# Substitutions in a nanobody against a Flavobacterium PepSY-like protein

The starting design is a 121-residue nanobody (VHH) that sits with its CDR2 against a helix and a neighboring strand of its target, a beta-lactamase-inhibitor-like PepSY-like domain-containing protein from Flavobacterium.

Target sequence: MKKKNLLLAILFSLTLSVGATTYESTVLPVIEGKQEKEYRKIDVSQVPADVLKSISAKYAGYSLTEAFVSEDAEYKVALLKEGNKVTAFYKATGEFIKEA

Starting nanobody: QVQLQESGGGLVQPGGSLRLSCAASGGTFSSGFMSWVRQAPGEGREWVSSIYWSGGLTFYADSVKGRFTIARDNVKNTLYLLMDSLKSDDTAVYYCAKGNGIFSITEYDHWGQGTQVTVSS

Backbone model:
């Protein structure tokens, strides 16, 4: 499953409930759908060295348990320390994007 | 010239524990990975665990997750492998190694001599 597109994208050939509604402020967000970047699981050995260096510097003492990559080469990593689980995102260059 | 010396191997019963040590000398480990690799009789070498020395990010093979713990001491330049809940399948010579990648053991540039771990009832 590549991507979940609950987009307003025009051709939603769905029959939407009619209910007129308040709008607008949500026209795009309601129909913006949930755009989740798609990640595929990879072996942790496939994570670039610059990313590993950055992770190790920011998450000292953590264990990297799972890794994923998106089509545009962003890395999602699962980290664990003493029961604390963290998900972090990095560019292939090692630049920190965000923590989830 | 980095020199690596393992110790702490021995004979242990199933379910037992051991701590392996790898003393490092002749260089610096501030960057790069230190790893444990094992070789069972008649088998190829199997990666066990790695630690990125700076910051201490750790990695484990699925076969040892939850049972083994890799650790390092920056002051003593010593790598450890704490092995719990040992099984007969853990019988092997355990090597300490230094390299730039985690799982490309053919590219590790320094190896210790190995220490024997035997798990036998």
């Amino acid at each position: 499953m590549k991507k979940k597109n609950l987009l307003l994208a025009i051709l939603f050939s769905l029959t939407l409930s009619v209910g007129a509604t308040t709008y607008e402020s949500t026209v795009l967000p309601v129909i913006e759908g949930k755009q989740e970047k798609e990640y595929r699981k990879i072996d942790v050995s496939q994570v670039p060295a610059d990313v590993l260096k950055s992770i190790s510097a920011k998450y000292a003492g953590y264990s990297l348990t799972e890794a994923f990559v998106s089509e545009d080469a962003e890395y999602k990593v699962a980290l664990l320390k003493e029961g604390n689980k963290v998900t972090a995102f990095y560019k292939a260059t090692g630049e920190f994007i965000k923590e989830a | 010239q980095v020199q690596l010396q393992e110790s702490g191997g021995g004979l242990v019963q199933p379910g037992g524990s051991l701590r392996l040590s790898c003393a490092a000398s002749g260089g610096t480990f501030s960057s790069g990975f230190m790893s444990w690799v094992r070789q069972a009789p008649g088998e190829g070498r199997e990666w066990v665990s790695s630690i990125y020395w700076s910051g201490g990010l750790t990695f484990y093979a699925d076969s040892v997750k939850g049972r083994f713990t890799i650790a390092r001491d920056n002051v003593k330049n010593t790598l450890y492998l704490l092995m719990d809940s040992l099984k007969s399948d853990d019988t092997a010579v355990y090597y300490c190694a230094k390299g730039n990648g985690i799982f490309s053991i053919t590219e590790y540039d320094h190896w210790g001599q190995g220490t024997q771990v035997t798990v036998s009832s």

Numbering runs sequentially along each chain, without an antibody numbering scheme. The structures are computed rather than measured, so read every effect on binding as a prediction.

Binder residues Ser54 to Thr58 make backbone-mediated hydrogen bonds to target Ser56, Gly61 and the stretch from Tyr62 to Leu64. Binder Phe33, Leu57 and Phe59 together cover a hydrophobic patch formed by target Val44, Leu52, Ile55 and Leu64. Binder Tyr52 leans on the helix, while Phe103 reaches the target from CDR3. All substitutions below are in the binder.

## Mutant 1: p.Phe103Gln

Phe103 in CDR3 rests against target Val44 and Ser45. Following p.Phe103Gln, predicted affinity increases relative to the starting design.

Gln103 only grazes target Ser45, but binder Ile102 now settles against target Val44. The gain may come from CDR3 adjusting its position more than from the glutamine's own contact. The substitution is carried forward.

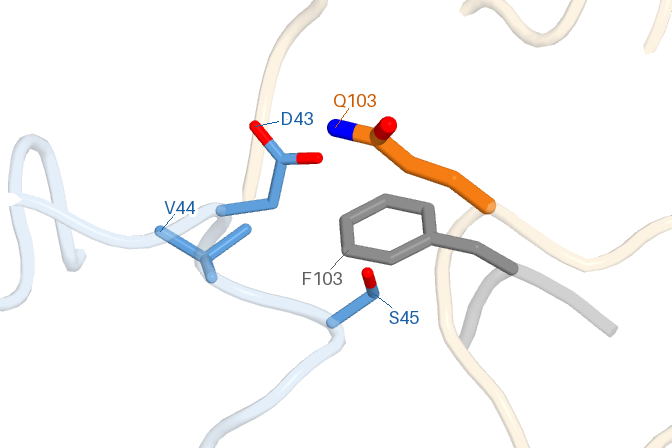
p.Phe103Gln beside target Asp43, Val44 and Ser45, with the old side chain gray, the new one orange and target residues blue. Each close-up shows one of several predicted models, with close polar atoms joined by dashes; some don't hold up in repeat predictions, and the text doesn't count them.

## Mutant 2: p.Tyr52Phe and p.Gln103Phe

Tyr52 in CDR2 lies against target Lys53 and Ser56, and Gln103 brushes target Ser45. Changing both to phenylalanine seems to diminish predicted affinity greatly.

The binder can no longer be placed reliably. Since Phe103 merely restores the starting residue, suspicion falls on Phe52, though the contacts do not explain why it would suit the site so poorly. Neither substitution is kept.

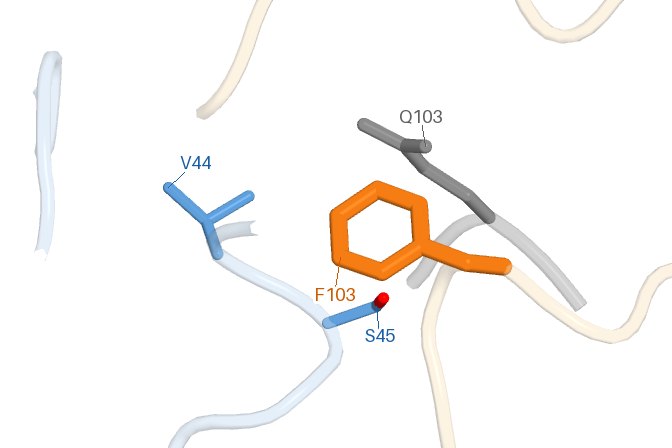
p.Gln103Phe, overlaid on the earlier pose beside target Val44 and Ser45.

## Mutant 3: p.Thr58Lys and p.Ile105Gly

Thr58 in CDR2 pairs its backbone with target Tyr62 and Leu64 and makes further hydrogen bonds to Tyr62 and Ser63. Ile105 in CDR3 has no lasting target contact. Taken together, p.Thr58Lys and p.Ile105Gly appear to favor predicted binding.

Lys58 keeps the backbone pairing and lies against target Ser63, while Gly105 stays uninvolved. Lysine's long aliphatic stem may suit the strand surface, or glycine may relax CDR3; their effects cannot be separated. Both are carried forward.

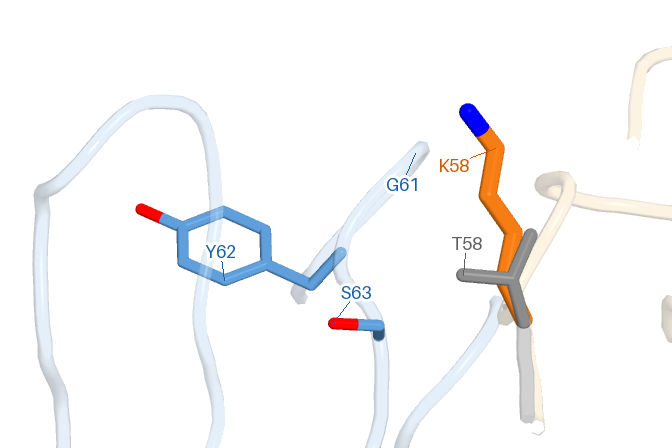
p.Thr58Lys beside target Gly61, Tyr62 and Ser63.

## Mutant 4: p.Tyr52Leu and p.Gln103Phe

Binder Tyr52 contacts target Lys53 and Ser56, while Gln103 by now has no persistent partner. With leucine at 52 and phenylalanine at 103, predicted affinity increases over the best design so far.

Binder Leu52 keeps both helix contacts and also reaches the target's own Leu52. Phe103 makes no steady contact. A branched aliphatic side chain joining the hydrophobic patch is a plausible explanation, although the pair does not isolate it. Both substitutions are carried forward.

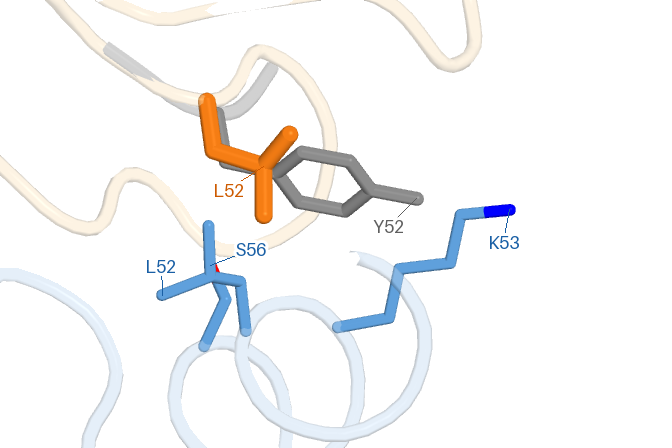
p.Tyr52Leu beside target Leu52, Lys53 and Ser56.

## Mutant 5: p.Ser54Arg

Ser54 in CDR2 makes a backbone hydrogen bond with target Ser56. Replacing it with arginine seems to diminish modeled affinity sharply.

The nanobody adopts a different pose, in which Arg54 finds no stable partner. A long, charged side chain may be hard to accommodate where this turn meets the helix. Ser54 stays.

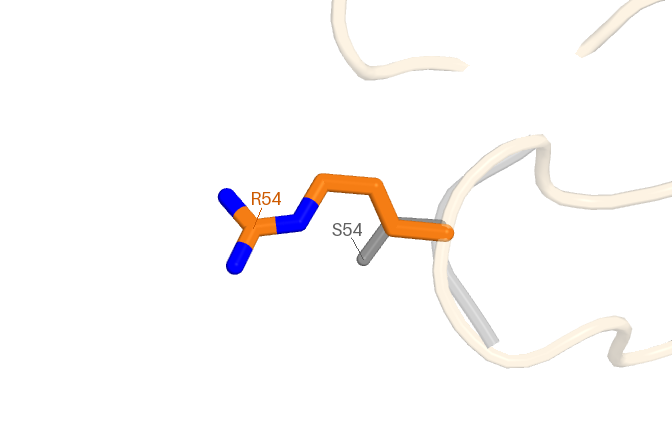
p.Ser54Arg with the two binders overlaid and no target residue near enough to draw.

## Mutant 6: p.Leu57Arg and p.Lys58Thr

Leu57 in CDR2 nestles among target Ile55, Ser56, Tyr62 and Leu64, and Lys58 runs along target Tyr62 to Leu64. As a pair, p.Leu57Arg and p.Lys58Thr appear to disfavor predicted binding strongly.

No dependable complex emerges. Thr58 is compatible with this interface in earlier designs, so a charge in the largely nonpolar site around position 57 is the likelier cause. Both are dropped.

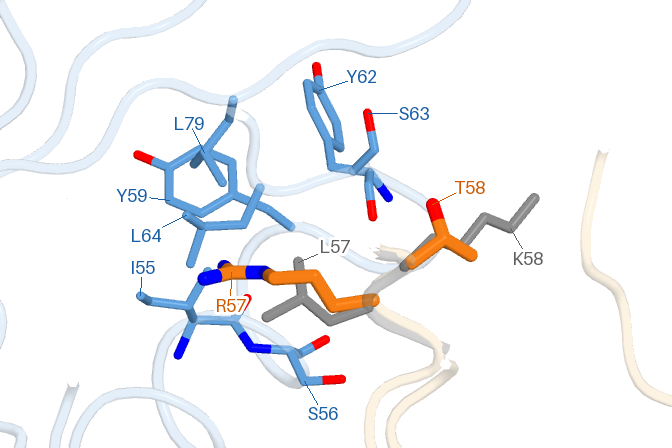
p.Leu57Arg and p.Lys58Thr, overlaid on the earlier pose near target Ile55, Ser56, Tyr62, Ser63 and Leu64.

## Mutant 7: p.Leu57His

Leu57 bridges the target helix at Ile55 and Ser56 and the segment carrying Tyr62 and Leu64. Following p.Leu57His, computed affinity decreases steeply against the best design so far.

The binder sits differently, with His57 touching target Ala49 instead. A flat, polar imidazole probably cannot fill the space between helix and strand as leucine does. Leu57 is retained.

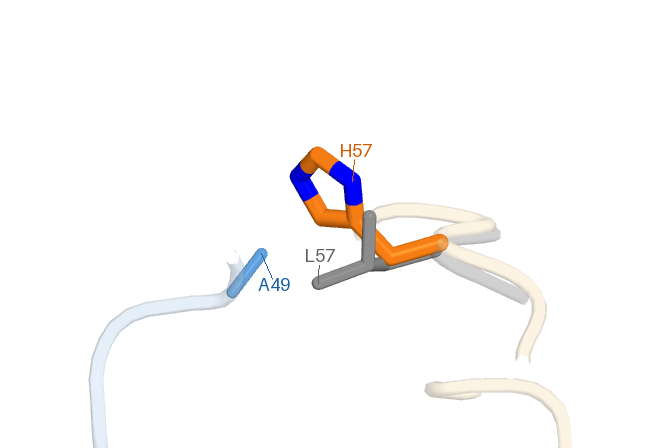
p.Leu57His with the two binders overlaid, beside target Ala49.

## Mutant 8: p.Phe59His

Phe59 in CDR2 covers target Val44, Leu52 and Leu64. Histidine here seems to diminish predicted affinity by a wide margin.

The binder's placement becomes uncertain. All of those partners are aliphatic, so a smaller, more polar ring would likely give up water without gaining hydrogen bonds in return. Phe59 stays.

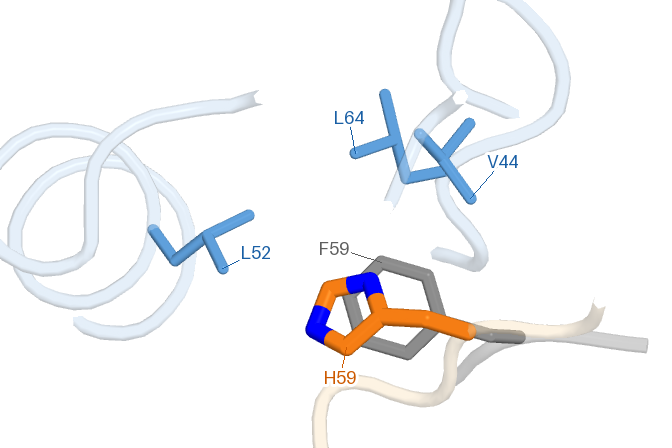
p.Phe59His beside target Val44, Leu52 and Leu64.

## Mutant 9: p.Gly56Leu and p.Leu57His

Binder Gly56 and Leu57 both make backbone hydrogen bonds with target Ser56, and the leucine also contacts target Ile55, Tyr62 and Leu64. Together, p.Gly56Leu and p.Leu57His appear to disfavor modeled binding heavily.

There is no trustworthy pose to inspect. His57 alone already produces a large predicted loss, so this mutant says little about Leu56. Neither is kept.

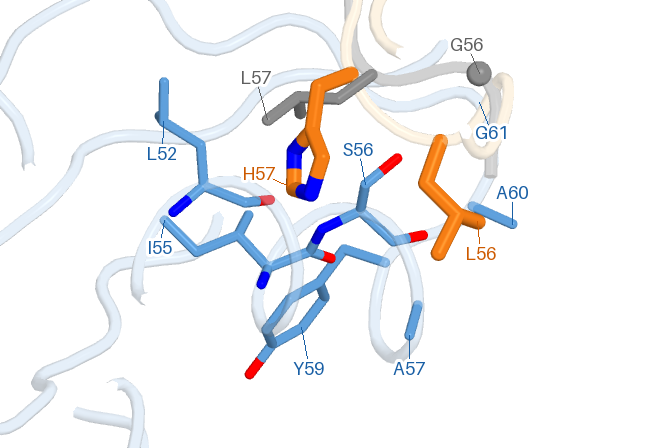
p.Gly56Leu and p.Leu57His, overlaid on the earlier pose near target Ile55, Ser56 and Gly61.

## Mutant 10: p.Leu52Gln

Binder Leu52 lies against target Leu52, Lys53 and Ser56. After p.Leu52Gln, expected affinity falls far below that of the best design so far.

The complex has no convincing arrangement. Glutamine is close to leucine in size, which suggests that its polar amide is what fits poorly against this face of the helix. The leucine stays.

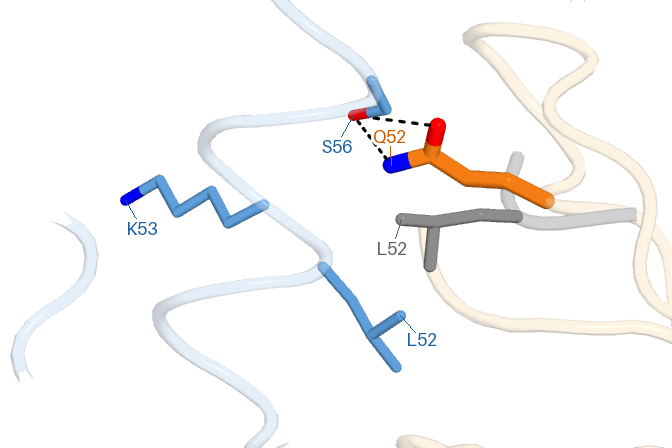
p.Leu52Gln beside target Leu52, Lys53 and Ser56.

## Mutant 11: p.Phe29Ser

Phe29 in CDR1 has no consistent contact with the target. Taken on its own, p.Phe29Ser appears to disfavor predicted binding strongly.

Ser29 has no steady partner either, yet the pose changes, so direct contacts do not explain the result. This phenylalanine commonly tucks into the body of a nanobody, and it may support the binding loops from behind. It is retained.

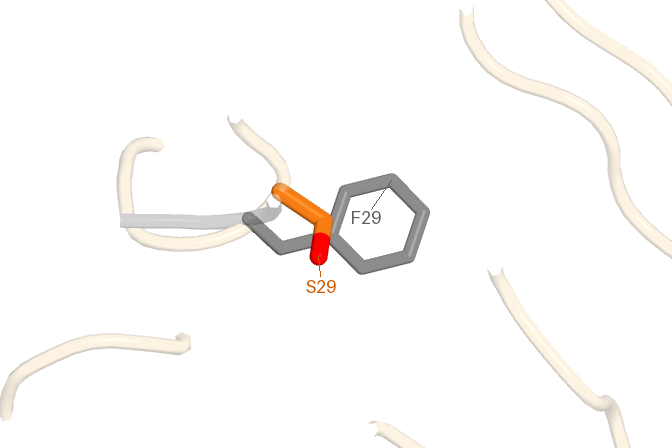
p.Phe29Ser with the two binders overlaid and no target residue within drawing range.

## Mutant 12: p.Ser54Thr and p.Gly56Leu

Binder Ser54 and Gly56 each form a backbone hydrogen bond with target Ser56. With threonine and leucine in their places, predicted affinity decreases greatly relative to the best design so far.

No clear binding mode remains. Both substitutions add bulk to a compact turn, and either could distort it. Neither is carried forward.

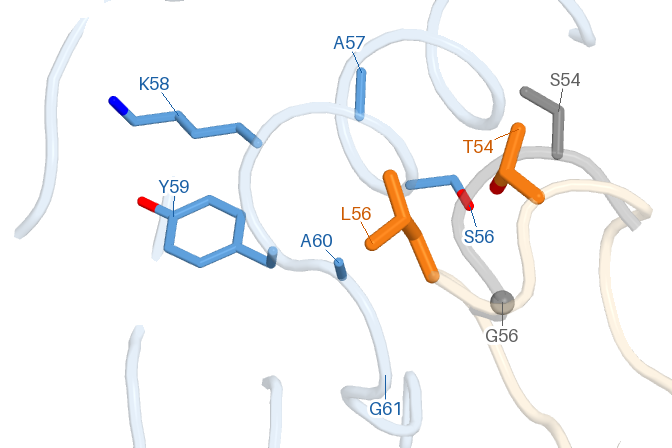
p.Ser54Thr and p.Gly56Leu, overlaid on the earlier pose along target Ser56 to Gly61.

## Mutant 13: p.Gly55Asn and p.Gly56Ala

Gly55 in CDR2 bonds backbone to backbone with target Gly61, and binder Gly56 bonds to target Ser56. Introducing asparagine and alanine seems to diminish computed affinity severely.

The binder has no well-defined position. Glycine permits close approach and backbone angles that other residues resist, so even modest side chains may upset this turn. Which substitution matters more is unknown, and both are discarded.

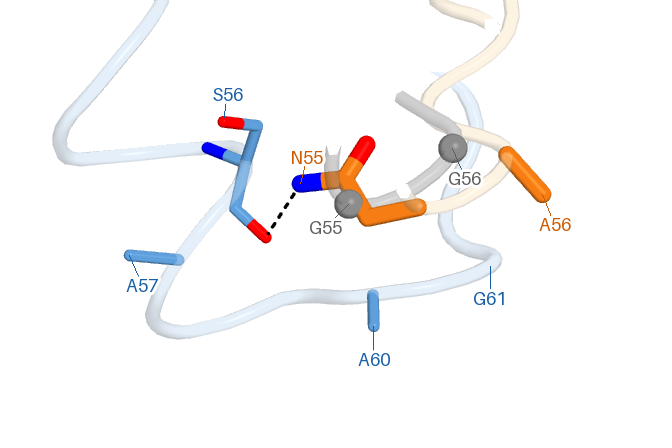
p.Gly55Asn and p.Gly56Ala beside target Ser56, Ala57, Ala60 and Gly61.

## Mutant 14: p.Phe33Lys and p.Leu57Ser

Phe33 in CDR1 touches target Leu52, while binder Leu57 sits among target Ile55, Ser56, Tyr62 and Leu64. In combination, p.Phe33Lys and p.Leu57Ser appear to disfavor predicted binding greatly.

The model gives no reliable contacts. One substitution adds charge and the other removes nonpolar bulk, so both plausibly weaken coverage of the hydrophobic patch. Neither is adopted.

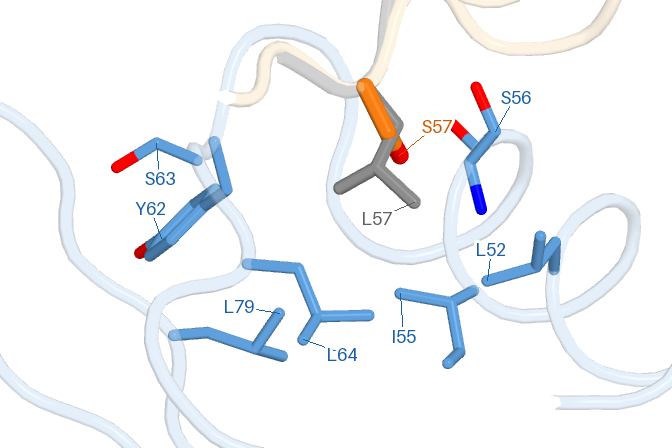
p.Leu57Ser, overlaid on the earlier pose near target Ile55, Ser56, Tyr62 and Leu64.

## Mutant 15: p.Leu57Met and p.Phe59Trp

Binder Leu57 and Phe59 both touch target Leu64, with the former also reaching Ile55 and Tyr62 and the latter Val44 and Leu52. Following p.Leu57Met and p.Phe59Trp, modeled affinity drops far below that of the best design so far.

The pose is unresolved. Both new residues are hydrophobic, which suggests that shape and size matter at one or both positions. The pair is dropped.

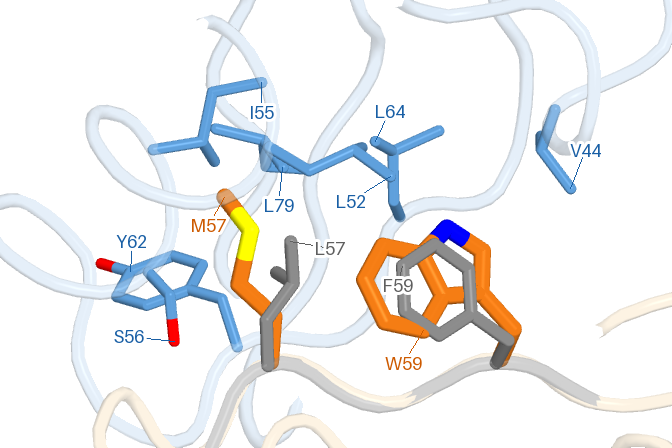
p.Leu57Met and p.Phe59Trp, overlaid on the earlier pose near target Val44, Leu52, Ile55 and Leu64.

## Mutant 16: p.Gly55Leu

Binder Gly55 meets the target loop through a backbone hydrogen bond with Gly61. Leucine here seems to diminish predicted affinity drastically.

The nanobody finds no settled placement. This single substitution shows that position 55 is sensitive by itself, probably because a bulky residue crowds or reshapes the turn. The glycine stays.

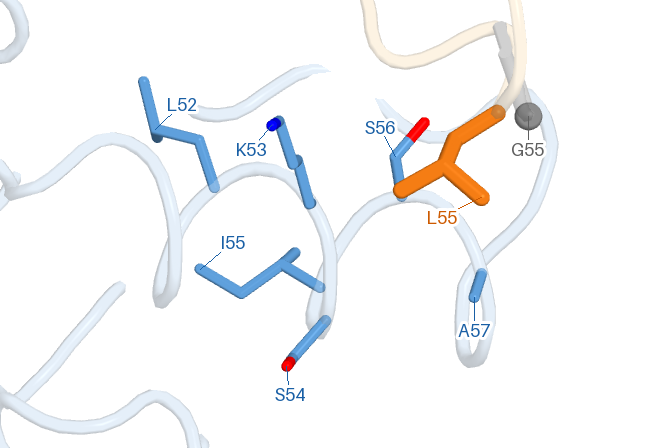
p.Gly55Leu, overlaid on the earlier pose along target Leu52 to Ala57.

## Mutant 17: p.Leu57Arg

Binder Leu57 occupies the site lined by target Ile55, Ser56, Tyr62 and Leu64. Taken on its own, p.Leu57Arg appears to disfavor computed binding strongly.

No credible complex forms even with Lys58 present, so the arginine is enough to account for mutant 6. Its length and the cost of burying its charge are the likely reasons. Leu57 remains.

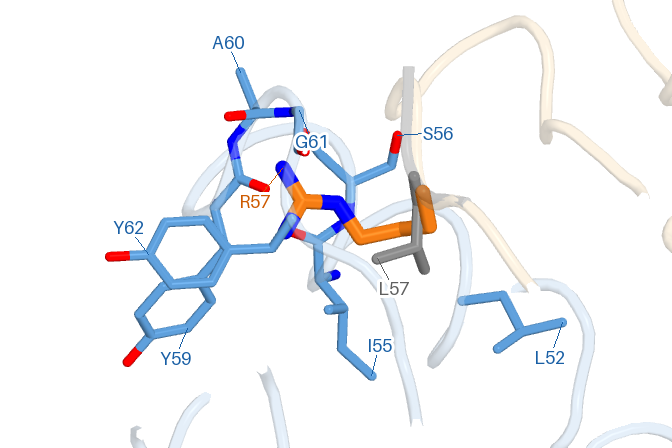
p.Leu57Arg, overlaid on the earlier pose near target Leu52, Ile55, Ser56 and Tyr62.

## Mutant 18: p.Leu52Tyr and p.Gly55Ile

Binder Leu52 contacts target Leu52, Lys53 and Ser56, and binder Gly55 bonds to target Gly61. With tyrosine and isoleucine substituted, predicted affinity decreases sharply from the best design so far.

The new contacts cannot be assigned with confidence. Earlier designs accommodate Tyr52, whereas leucine at 55 is disruptive alone, so Ile55 is the more probable cause. Neither is kept.

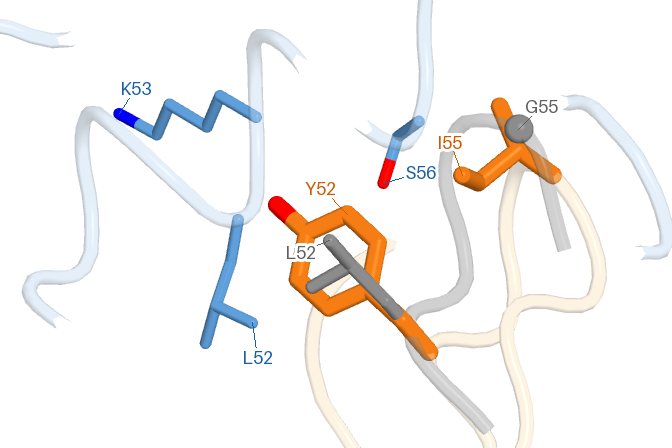
p.Leu52Tyr and p.Gly55Ile beside target Leu52, Lys53 and Ser56.

## Mutant 19: p.Gly56Leu and p.Ile102Leu

Binder Gly56 hydrogen-bonds to target Ser56, and Ile102 in CDR3 rests on target Val44. Changing both to leucine seems to diminish expected affinity greatly.

The binder shifts to another pose. Leu56 has no lasting contact, while Leu102 touches target Leu52 and Leu64 and pairs with the latter's backbone. CDR3 thus takes over surface that CDR2 held, perhaps because Leu56 disturbs the turn, although neither substitution is tested alone. Both are dropped.

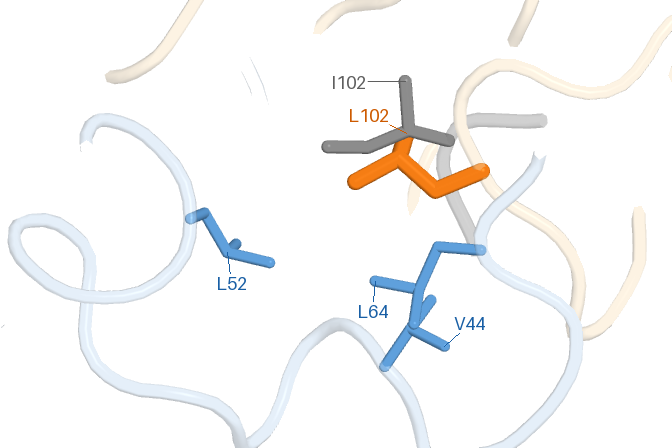
p.Ile102Leu with the two binders overlaid, beside target Val44, Leu52 and Leu64.

## The resulting design and what this target wants

The best design overall is mutant 4, whose predicted binding is far better than that of the start and whose interface is modeled with confidence. It carries p.Tyr52Leu, p.Thr58Lys and p.Ile105Gly, with position 103 back at phenylalanine.

Final nanobody: QVQLQESGGGLVQPGGSLRLSCAASGGTFSSGFMSWVRQAPGEGREWVSSILWSGGLKFYADSVKGRFTIARDNVKNTLYLLMDSLKSDDTAVYYCAKGNGIFSGTEYDHWGQGTQVTVSS

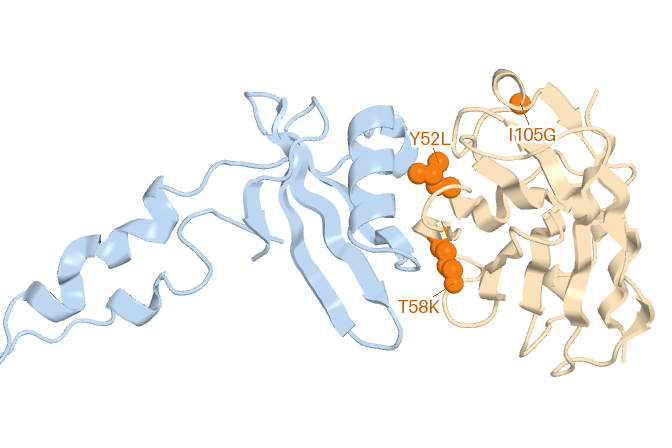
The whole final complex, with the target pale blue, the binder pale orange and side chains that differ from the start as orange spheres.

The predictions favor an interface carried by CDR2, with closely fitting nonpolar side chains: leucine at binder position 52 against the helix, leucine at 57 between helix and strand, and phenylalanine at 59 over target Val44, Leu52 and Leu64. Binder Phe33 and Ile102 border this patch, and framework Tyr60 touches target Ser63.

They also favor a compact Ser54-Gly55-Gly56 turn in the binder, hydrogen-bonded to target Ser56 and Gly61, followed by backbone pairing from position 58 to target Tyr62 and Leu64. Threonine and lysine both support that pairing, with lysine preferred when accompanied by Gly105. Binder positions 103 and 105 seem more permissive.

The predictions argue against glutamine at binder position 52, polar or charged residues at 57 and 59, added bulk in the turn, and the methionine and tryptophan pair at 57 and 59. They also favor keeping Phe29, even though it makes no steady contact with the target.